The target is bacterial ribonuclease H.

Target sequence: MDDSTITVYTDGACSGNPGPGGWGWAVAPDGEPHGSGGDDRTTNQRMELQAVLEALRALGVGSEAGHVEVVSDSTYVVNCFRDGWWKNWRRNGWKNSKKQPVANADIWEPLVDLVESGDVTFRWVKGHSGDPMNDRVDALAVAAVPAK

Starting minibinder sequence: QPLPSIRERLRELIEQNRQLMEELRRVLERSGGDGGPFDAFAEYSQRIARSSRRRAAEAETAEEQFAFLQDDLQELEAQRDHLQQQLEELQ

Co-folded model of the target and the binder:
């Protein structure tokens, strides 16, 4: 049981683009601790990012947390860190090739800062494929979507 | 944005990404570089295209399809910008 690795699953949900959405996270294998929250007007990509940001904040990444593995079904999240998109964004002041702000930079910036301050890795999981922890965080995110 | 318009924009981005990957391959071959970054970029583009088609096919409404396609646009734009920047750094 000397496992310094925390494995956290994250997921986002959104009804529309933009529309009401929710995010959820939970630590494997027991689902505790966990967290969730809603947003009245957002997008799915934003909720996927928010879920990760909130999980890493709650787990103390960048202070006393050891290694954290984030499991996500979002290729947008996972491929940024796998392929290093954030390195170019940082170097260019968070502007894209057209000199406009990178989409979702307001969430990306604090997320990237937090990941870099700690020991975080990412793993992709196929969504809606029967993984019990992915199903759990999907349910958390969906339940957090505001009514209306 | 109507559904046909966003699908057209997606096709354009996929083609732009393919062209950027080919340009990057050509530049690295001229400089005697290895093929490592090429394989990663090619595999990535194929994964996005497959995921995008799968999610769109699973959508039950046009509004759901539009939402998934908007997400895919953002991801492909991020990849396009990454590839453009890799090219600029090598030239």
């Amino acid at each position: 049981m000397d496992d310094s690795t925390i494995t956290v699953y994250t997921d986002g949900a959104c009804s529309g683009n933009p529309g009401p959405g929710g995010w959820g996270w939970a630590v494997a294998p027991d689902g505790e601790p966990h967290g969730s929250g809603g947003d009245d007007r957002t997008t799915n990509q934003r909720m996927e990012l928010q879920a990760v940001l909130e999980a890493l904040r709650a787990l103390g990444v960048g202070s006393e947390a050891g290694h954290v593995e984030v499991v996500s079904d979002s290729t947008y999240v996972v491929n940024c860190f796998r392929d290093g998109w954030w390195k170019n964004w940082r170097r260019n002041g968070w502007k894209n090739s057209k000199k406009q702000p990178v989409a979702n930079a307001d969430i990306w910036e604090p997320l990237v800062d937090l990941v870099e301050s700690g020991d975080v890795t990412f793993r992709w999981v196929k969504g809606h494929s029967g993984d019990p922890m992915n199903d759990r965080v999907d349910a958390l995110a969906v339940a957090a979507v505001p009514a209306k | 944005q109507p559904l046909p318009s966003i699908r057209e924009r997606l096709r354009e981005l996929i083609e732009q990404n393919r062209q950027l990957m080919e340009e990057l391959r050509r530049v690295l071959e001229r400089s005697g570089g290895d093929g490592g970054p090429f394989d990663a970029f090619a595999e990535y583009s194929q994964r996005i295209a497959r995921s995008s088609r799968r999610r769109a096919a699973e959508a039950e409404t046009a509004e759901e399809q539009f939402a998934f396609l908007q997400d895919d646009l953002q991801e492909l734009e991020a990849q396009r910008d990454h590839l453009q920047q890799q090219l600029e750094e090598l030239q």

All structures and binding outcomes here are computed predictions, not assay results.

What's the binding verdict on the binder mutation D71N?

Unfavorable: weaker binding is predicted. In the starting design, D71 on helix 3 rests against target Q45 and forms a backbone hydrogen bond with it. Asparagine is similar in size but uncharged, and the variant cannot be placed reliably on the target, which suggests that the charge matters.

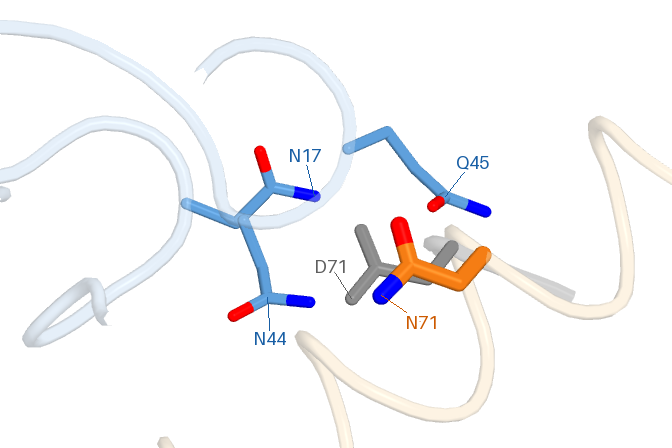
D71N laid onto the earlier pose near target N17, N44 and Q45, with the old side chain gray, the new one orange and target residues blue. Here and below, any dashes link polar atoms that lie close in one sampled model; only those that persist from model to model count as bonds in the text.

Should I expect A78Q to boost binding?

No, expect a decline. A78 on helix 3 sits against target W85, and with glutamine no dependable binding position emerges. The longer, polar side chain probably fits poorly beside that aromatic ring.

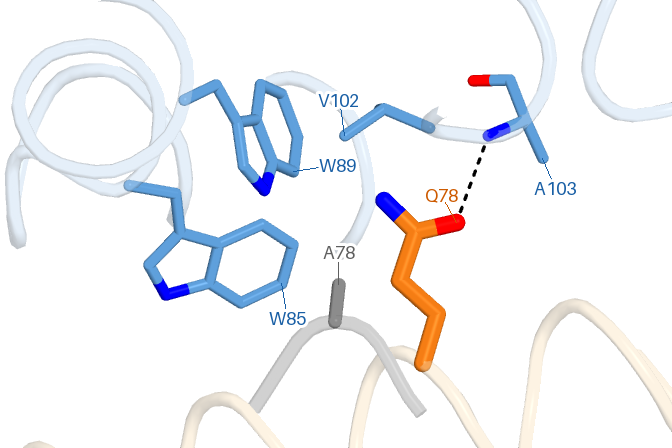
A78Q with target W85, W89, V102 and A103.

Is Q84R with Q85N expected to enhance or reduce affinity?

Neither is expected, so the starting design remains the current lead. On helix 3, Q84 hydrogen-bonds to target S97, while Q85 touches target N88 and hydrogen-bonds to target N92. The variant sits differently, and neither new residue holds a steady contact. The contacts do not explain why these losses are tolerated.

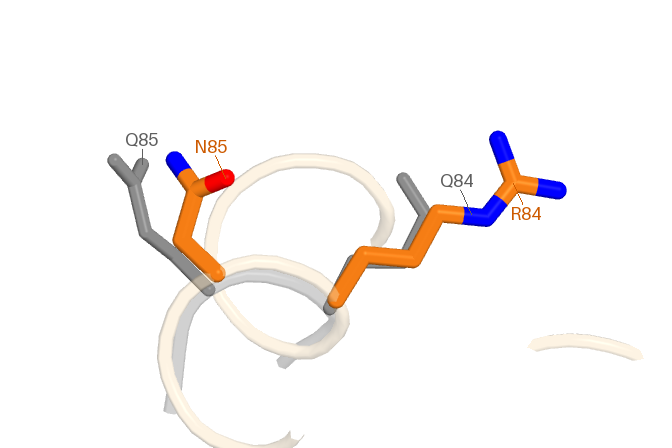
Q84R and Q85N, with the old binder laid onto the new pose and no target residue near enough to draw.

Can I order E75W with A78V without worrying about losing binding?

No, binding is predicted to drop. Binder E75 on helix 3 hydrogen-bonds to target T75 and N79 and lies against target T75 and Y76, while binder A78 meets target W85. The variant has no convincing placement. Crowding or lost hydrogen bonds could be responsible, but neither mutation can be blamed alone.

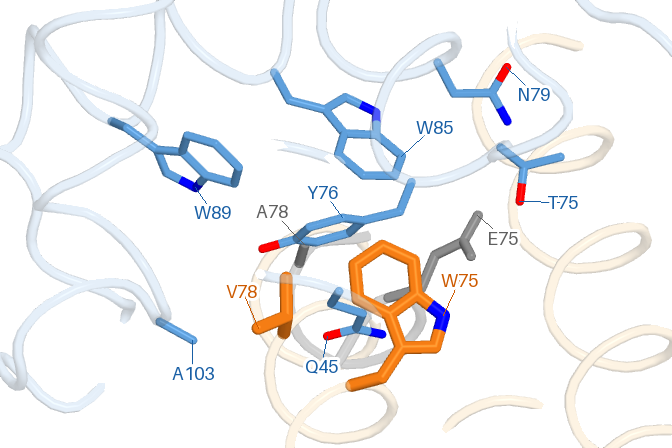
E75W and A78V with target Q45, T75, Y76, N79 and W85.

If you tried E75T with Q79Y, what outcome for binding would you anticipate?

A predicted improvement, and this becomes the current lead. Binder T75 still touches target T75 but now hydrogen-bonds to target Q45. One turn along helix 3, Y79 settles against target W85, which glutamine only grazed. Elsewhere, binder H82 gains a hydrogen bond to the backbone of target D83, and binder Q74 loses its bond to target N104. Aromatic packing and a compact polar residue may both help.

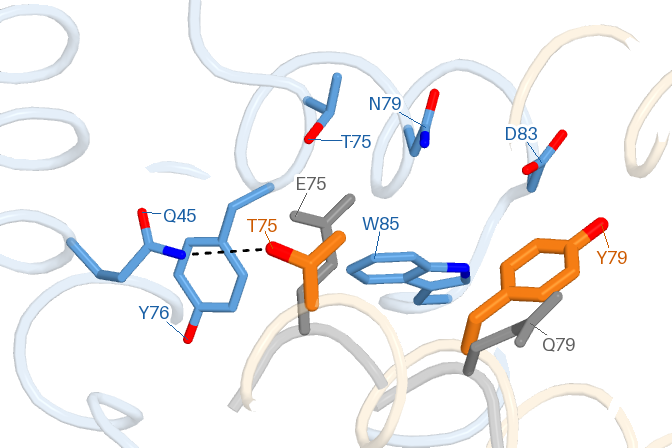
E75T and Q79Y with target Q45, T75, Y76, N79, D83 and W85.

Is D81H a neutral change as far as binding goes?

No, it is predicted to be detrimental. D81 on helix 3 touches and hydrogen-bonds to target S97, whereas the histidine variant finds no reliable pose. A small carboxylate probably suits this polar loop better than a bulkier ring.

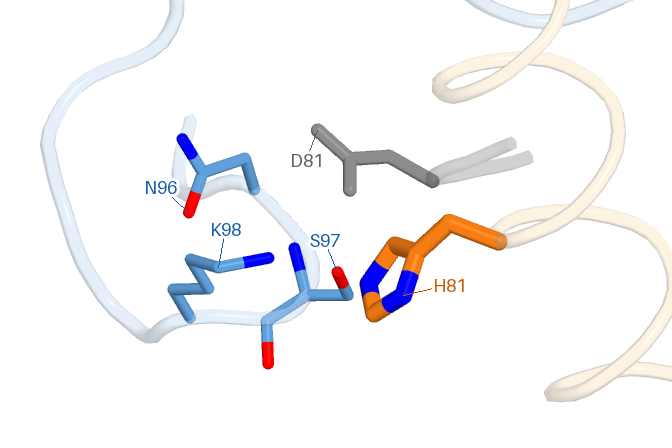
D81H laid onto the earlier pose, beside target N96, S97 and K98.

What's the binding verdict on Y44F, S51L, Q74E and Q85N together?

Very favorable: much stronger binding is predicted, and all four enter the current lead. On helix 2, F44 keeps tyrosine's contact with target N79 and adds target W85, while position 51 has no steady contact before or after. On helix 3, Q74 only brushed target Q45, but E74 lies against target Q45 and Y76 and hydrogen-bonds to target N104. Binder N85 still touches target N88, giving up the hydrogen bond there and the contact with target S97.

Binder A78 and D81 also reach target W89. Fuller engagement of the target's aromatic residues may explain the gain, though this round isolates no single mutation.

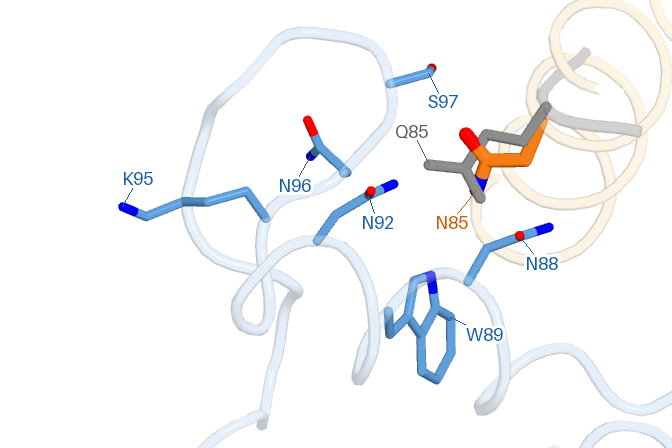
Q85N with target N88, W89, N92 and S97.

Should I expect I48V with N85S to boost binding?

No, a decline is expected. I48 on helix 2 leans on target T75, a contact the shorter valine loses. Serine at binder position 85 still meets target N88, but binder A78 parts from target W89. Looser packing is a plausible cause.

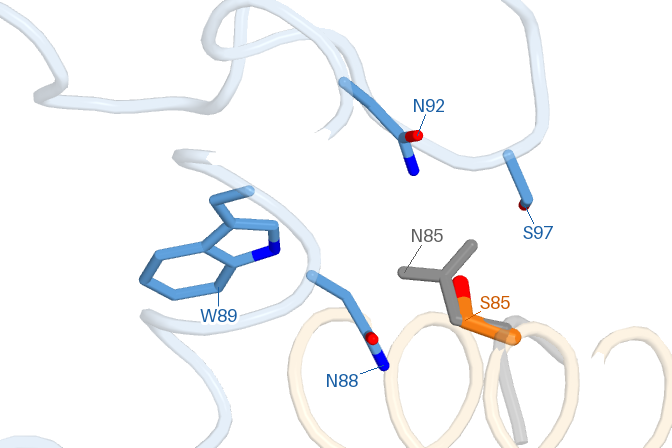
N85S with target N88, W89, N92 and S97.

Is A67G with D71E expected to be affinity-enhancing or affinity-reducing?

It is expected to be reducing. On helix 3, A67 has a backbone hydrogen bond to target N17, which glycine only skims. Binder D71 bonds with target N17, N44 and Q45, and E71 extends that network to target T43. However, binder E74 loses its packing with target Q45, as does binder A78 with target W89. The longer acid may displace the helix, and glycine may make it less stable.

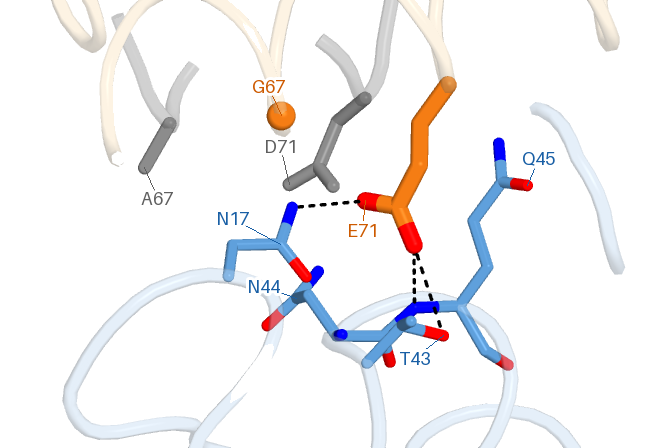
A67G and D71E with target N17, T43, N44 and Q45.

Can I order R54D without worrying about losing binding?

Yes, binding is predicted to improve, and the mutation joins the current lead. R54 on helix 2 presses a positive charge against target K126, which is also positive. Aspartate hardly touches the lysine, so relief of repulsion is the likely benefit. Binder A78 also picks up contact with target Y76.

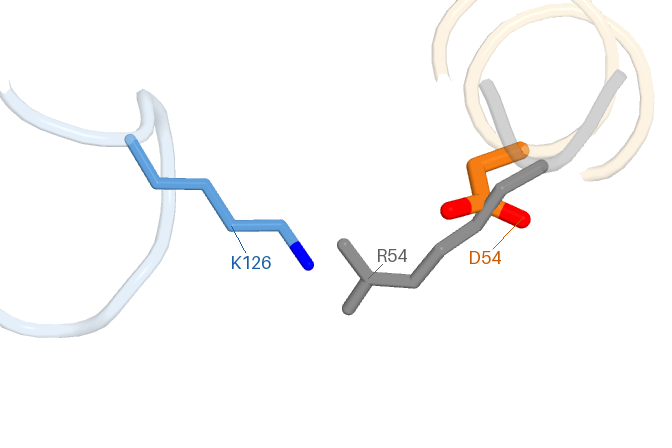
R54D beside target K126.

If you tried E89D in the binder, what would you anticipate for binding?

Essentially no predicted change, so E89 stays. Either acid at this end of helix 3 forms a salt bridge with target R91, suggesting that the pairing tolerates a shorter side chain.

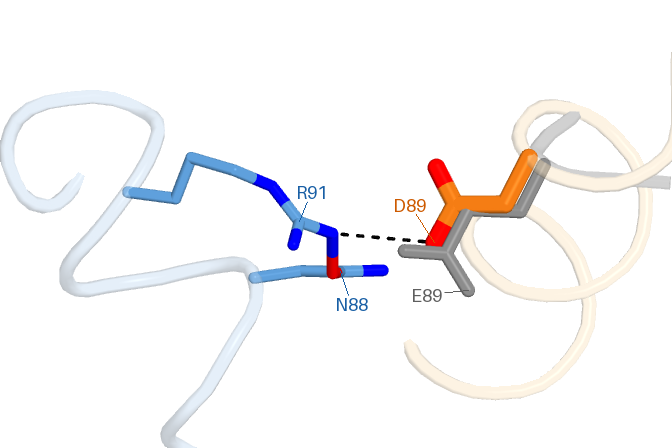
E89D with target N88 and R91.

Is F44A neutral for binding?

No, the modelled effect is detrimental. Binder F44 lies against target T75, N79 and W85, and alanine holds none of these contacts. Binder I48 also loses target T75, and binder A78 loses target Y76. The ring appears to fill space and support the packing around it.

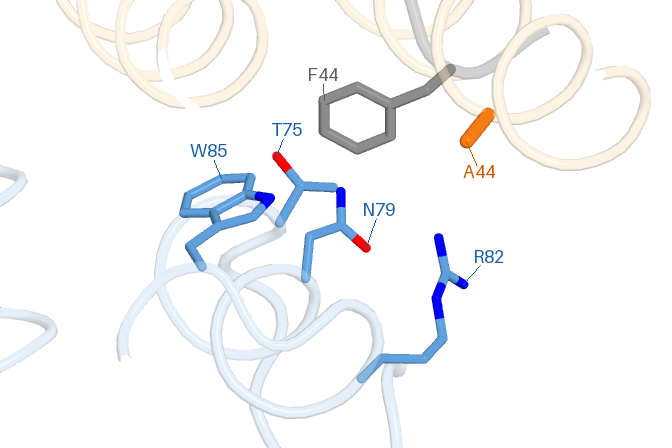
F44A with target T75, N79, R82 and W85.

What's the binding verdict on E74D with T75S?

Very unfavorable: much weaker binding is predicted. Binder position 74 touches target Q45 with either acid. Binder T75 hydrogen-bonds to target Q45 and rests on target Y76, whereas serine makes only glancing contacts. Binder F41, I48 and A78 lose packing too. Threonine's methyl group may help seat the helix, but the shorter acid could share the blame.

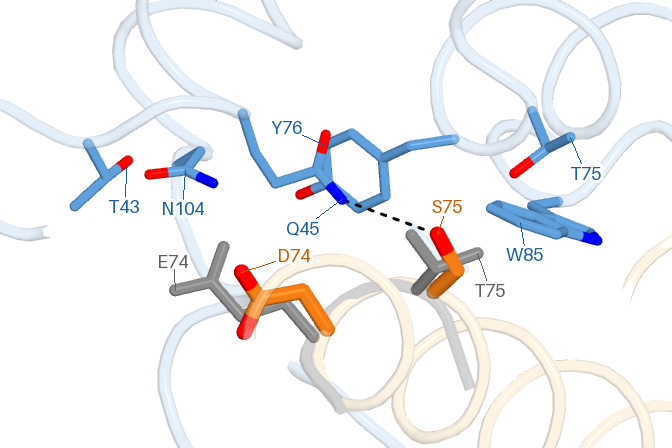
E74D and T75S with target Q45, T75, Y76, W85 and N104.

Should I expect D54E with A67S to boost binding?

Yes, a boost is predicted, and both pass into the current lead. Binder E54 forms a salt bridge with target K126, which aspartate scarcely reached. Binder S67 makes side-chain and backbone hydrogen bonds with target N17, where alanine had only a faint contact. Either gain, or both, could account for the result.

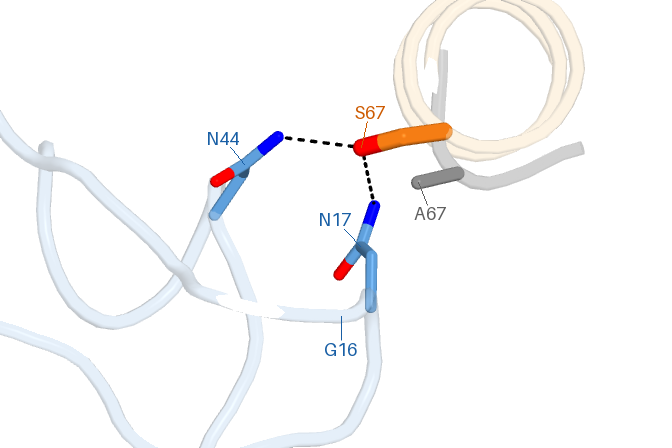
A67S with target G16, N17 and N44.

Is F44M with D71E expected to raise or lower affinity?

It is expected to lower it sharply. Binder M44 keeps target N79 but loses the ring's contact with target W85. Binder E71 loses aspartate's hydrogen bond to target N17 and brings its negative charge near target E48. Binder S67 also lets go of target N17. Both rounds containing D71E fare worse, hinting that aspartate's length fits better, although neither tests it alone.

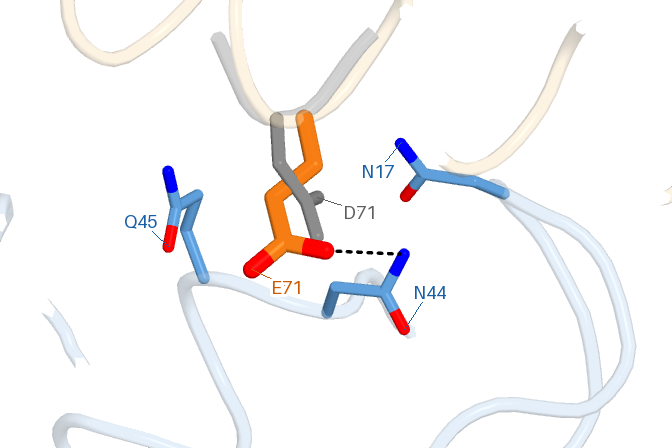
D71E with target N17, N44 and Q45.

Can I order E29A without worrying about losing binding?

Yes, predicted binding holds steady. Position 29 on helix 1 has no lasting contact with the target as either residue. The current lead keeps E29.

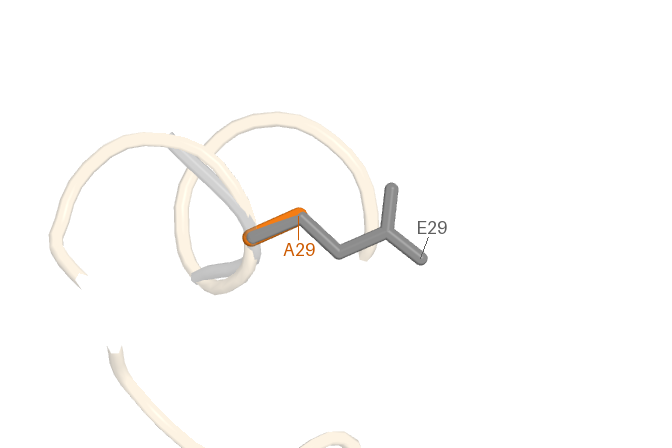
E29A, with no target residue near enough to draw.

If you tried R47L, what outcome for binding would you anticipate?

Essentially no change is predicted, and R47 stays. This helix 2 arginine only brushes target T75, N79 and W124, so there is probably little to lose when leucine makes no steady contact.

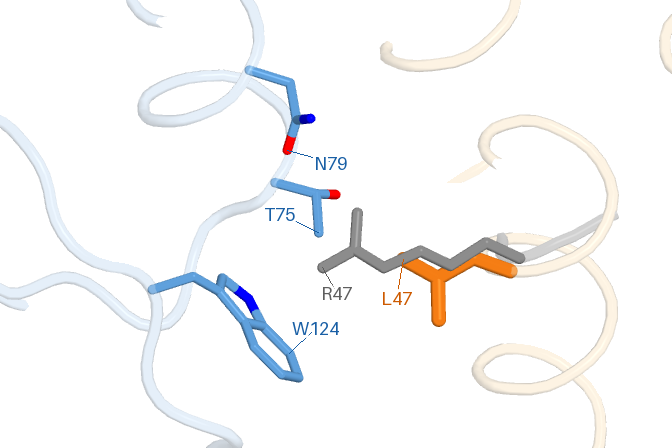
R47L with target T75, N79 and W124.

Is the combination of R47K, Q70R, T75E and N85L neutral for binding?

No, it is predicted to be highly detrimental. Binder K47 remains marginal, R70 turns a faint contact into a hydrogen bond to the backbone of target N17, and L85 touches target S97 as well as N88. Binder E75 trades threonine's hydrogen bond to target Q45 for bonds to target T75, N79 and the Y76 backbone.

Meanwhile, binder F44, I48 and A78 lose their packing against target W85, T75 and Y76, respectively. The new hydrogen bonds apparently cannot make up for this. Reversing the earlier E75T mutation is a plausible cause, but its effect is not isolated.

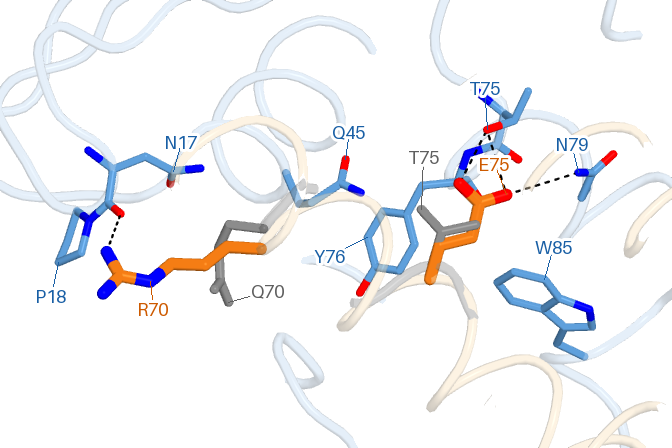
T75E and Q70R with target N17, Q45, T75, Y76 and N79.

Which design is best overall?

It is the one reached with D54E and A67S, which has a confidently modelled interface and is predicted to bind far better than the starting design. Relative to the start, it carries Y44F, S51L, R54E, A67S, Q74E, E75T, Q79Y and Q85N.

Final sequence: QPLPSIRERLRELIEQNRQLMEELRRVLERSGGDGGPFDAFAEFSQRIARLSRERAAEAETAEEQFSFLQDDLETLEAYRDHLQNQLEELQ

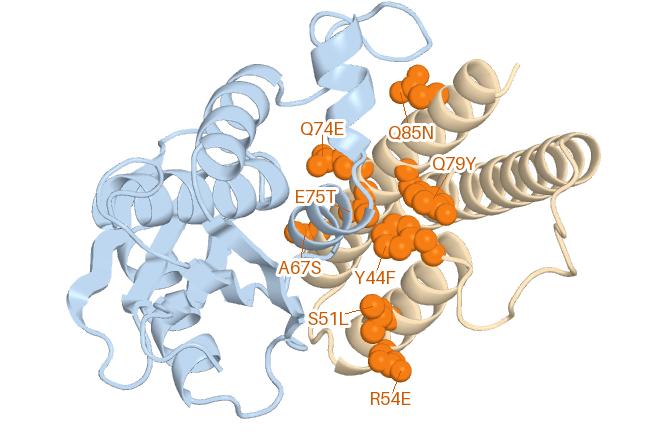
The whole final complex, with the target pale blue, the binder pale orange and side chains that differ from the start as orange spheres.

What does this target want from a binder?

The predictions favor close packing by helices 2 and 3 around target T75, Y76, W85 and W89. On the binder, that means aromatic rings at 44 and 79, isoleucine at 48, a small alanine at 78, and threonine at 75 beside glutamate at 74. Several of these preferences rest on mutations made together.

Around that core, they favor matched polar partners: binder S67 and D71 for target N17, N44 and Q45, binder D81 for target W89 and S97, and acids at binder positions 54 and 89 for target K126 and R91. Binder positions 29 and 47 appear more forgiving.

They argue against a positive charge at binder position 54, extra bulk at 78, replacing the aspartates at 71 and 81, removing the ring at 44, and gaining hydrogen bonds at the expense of core packing.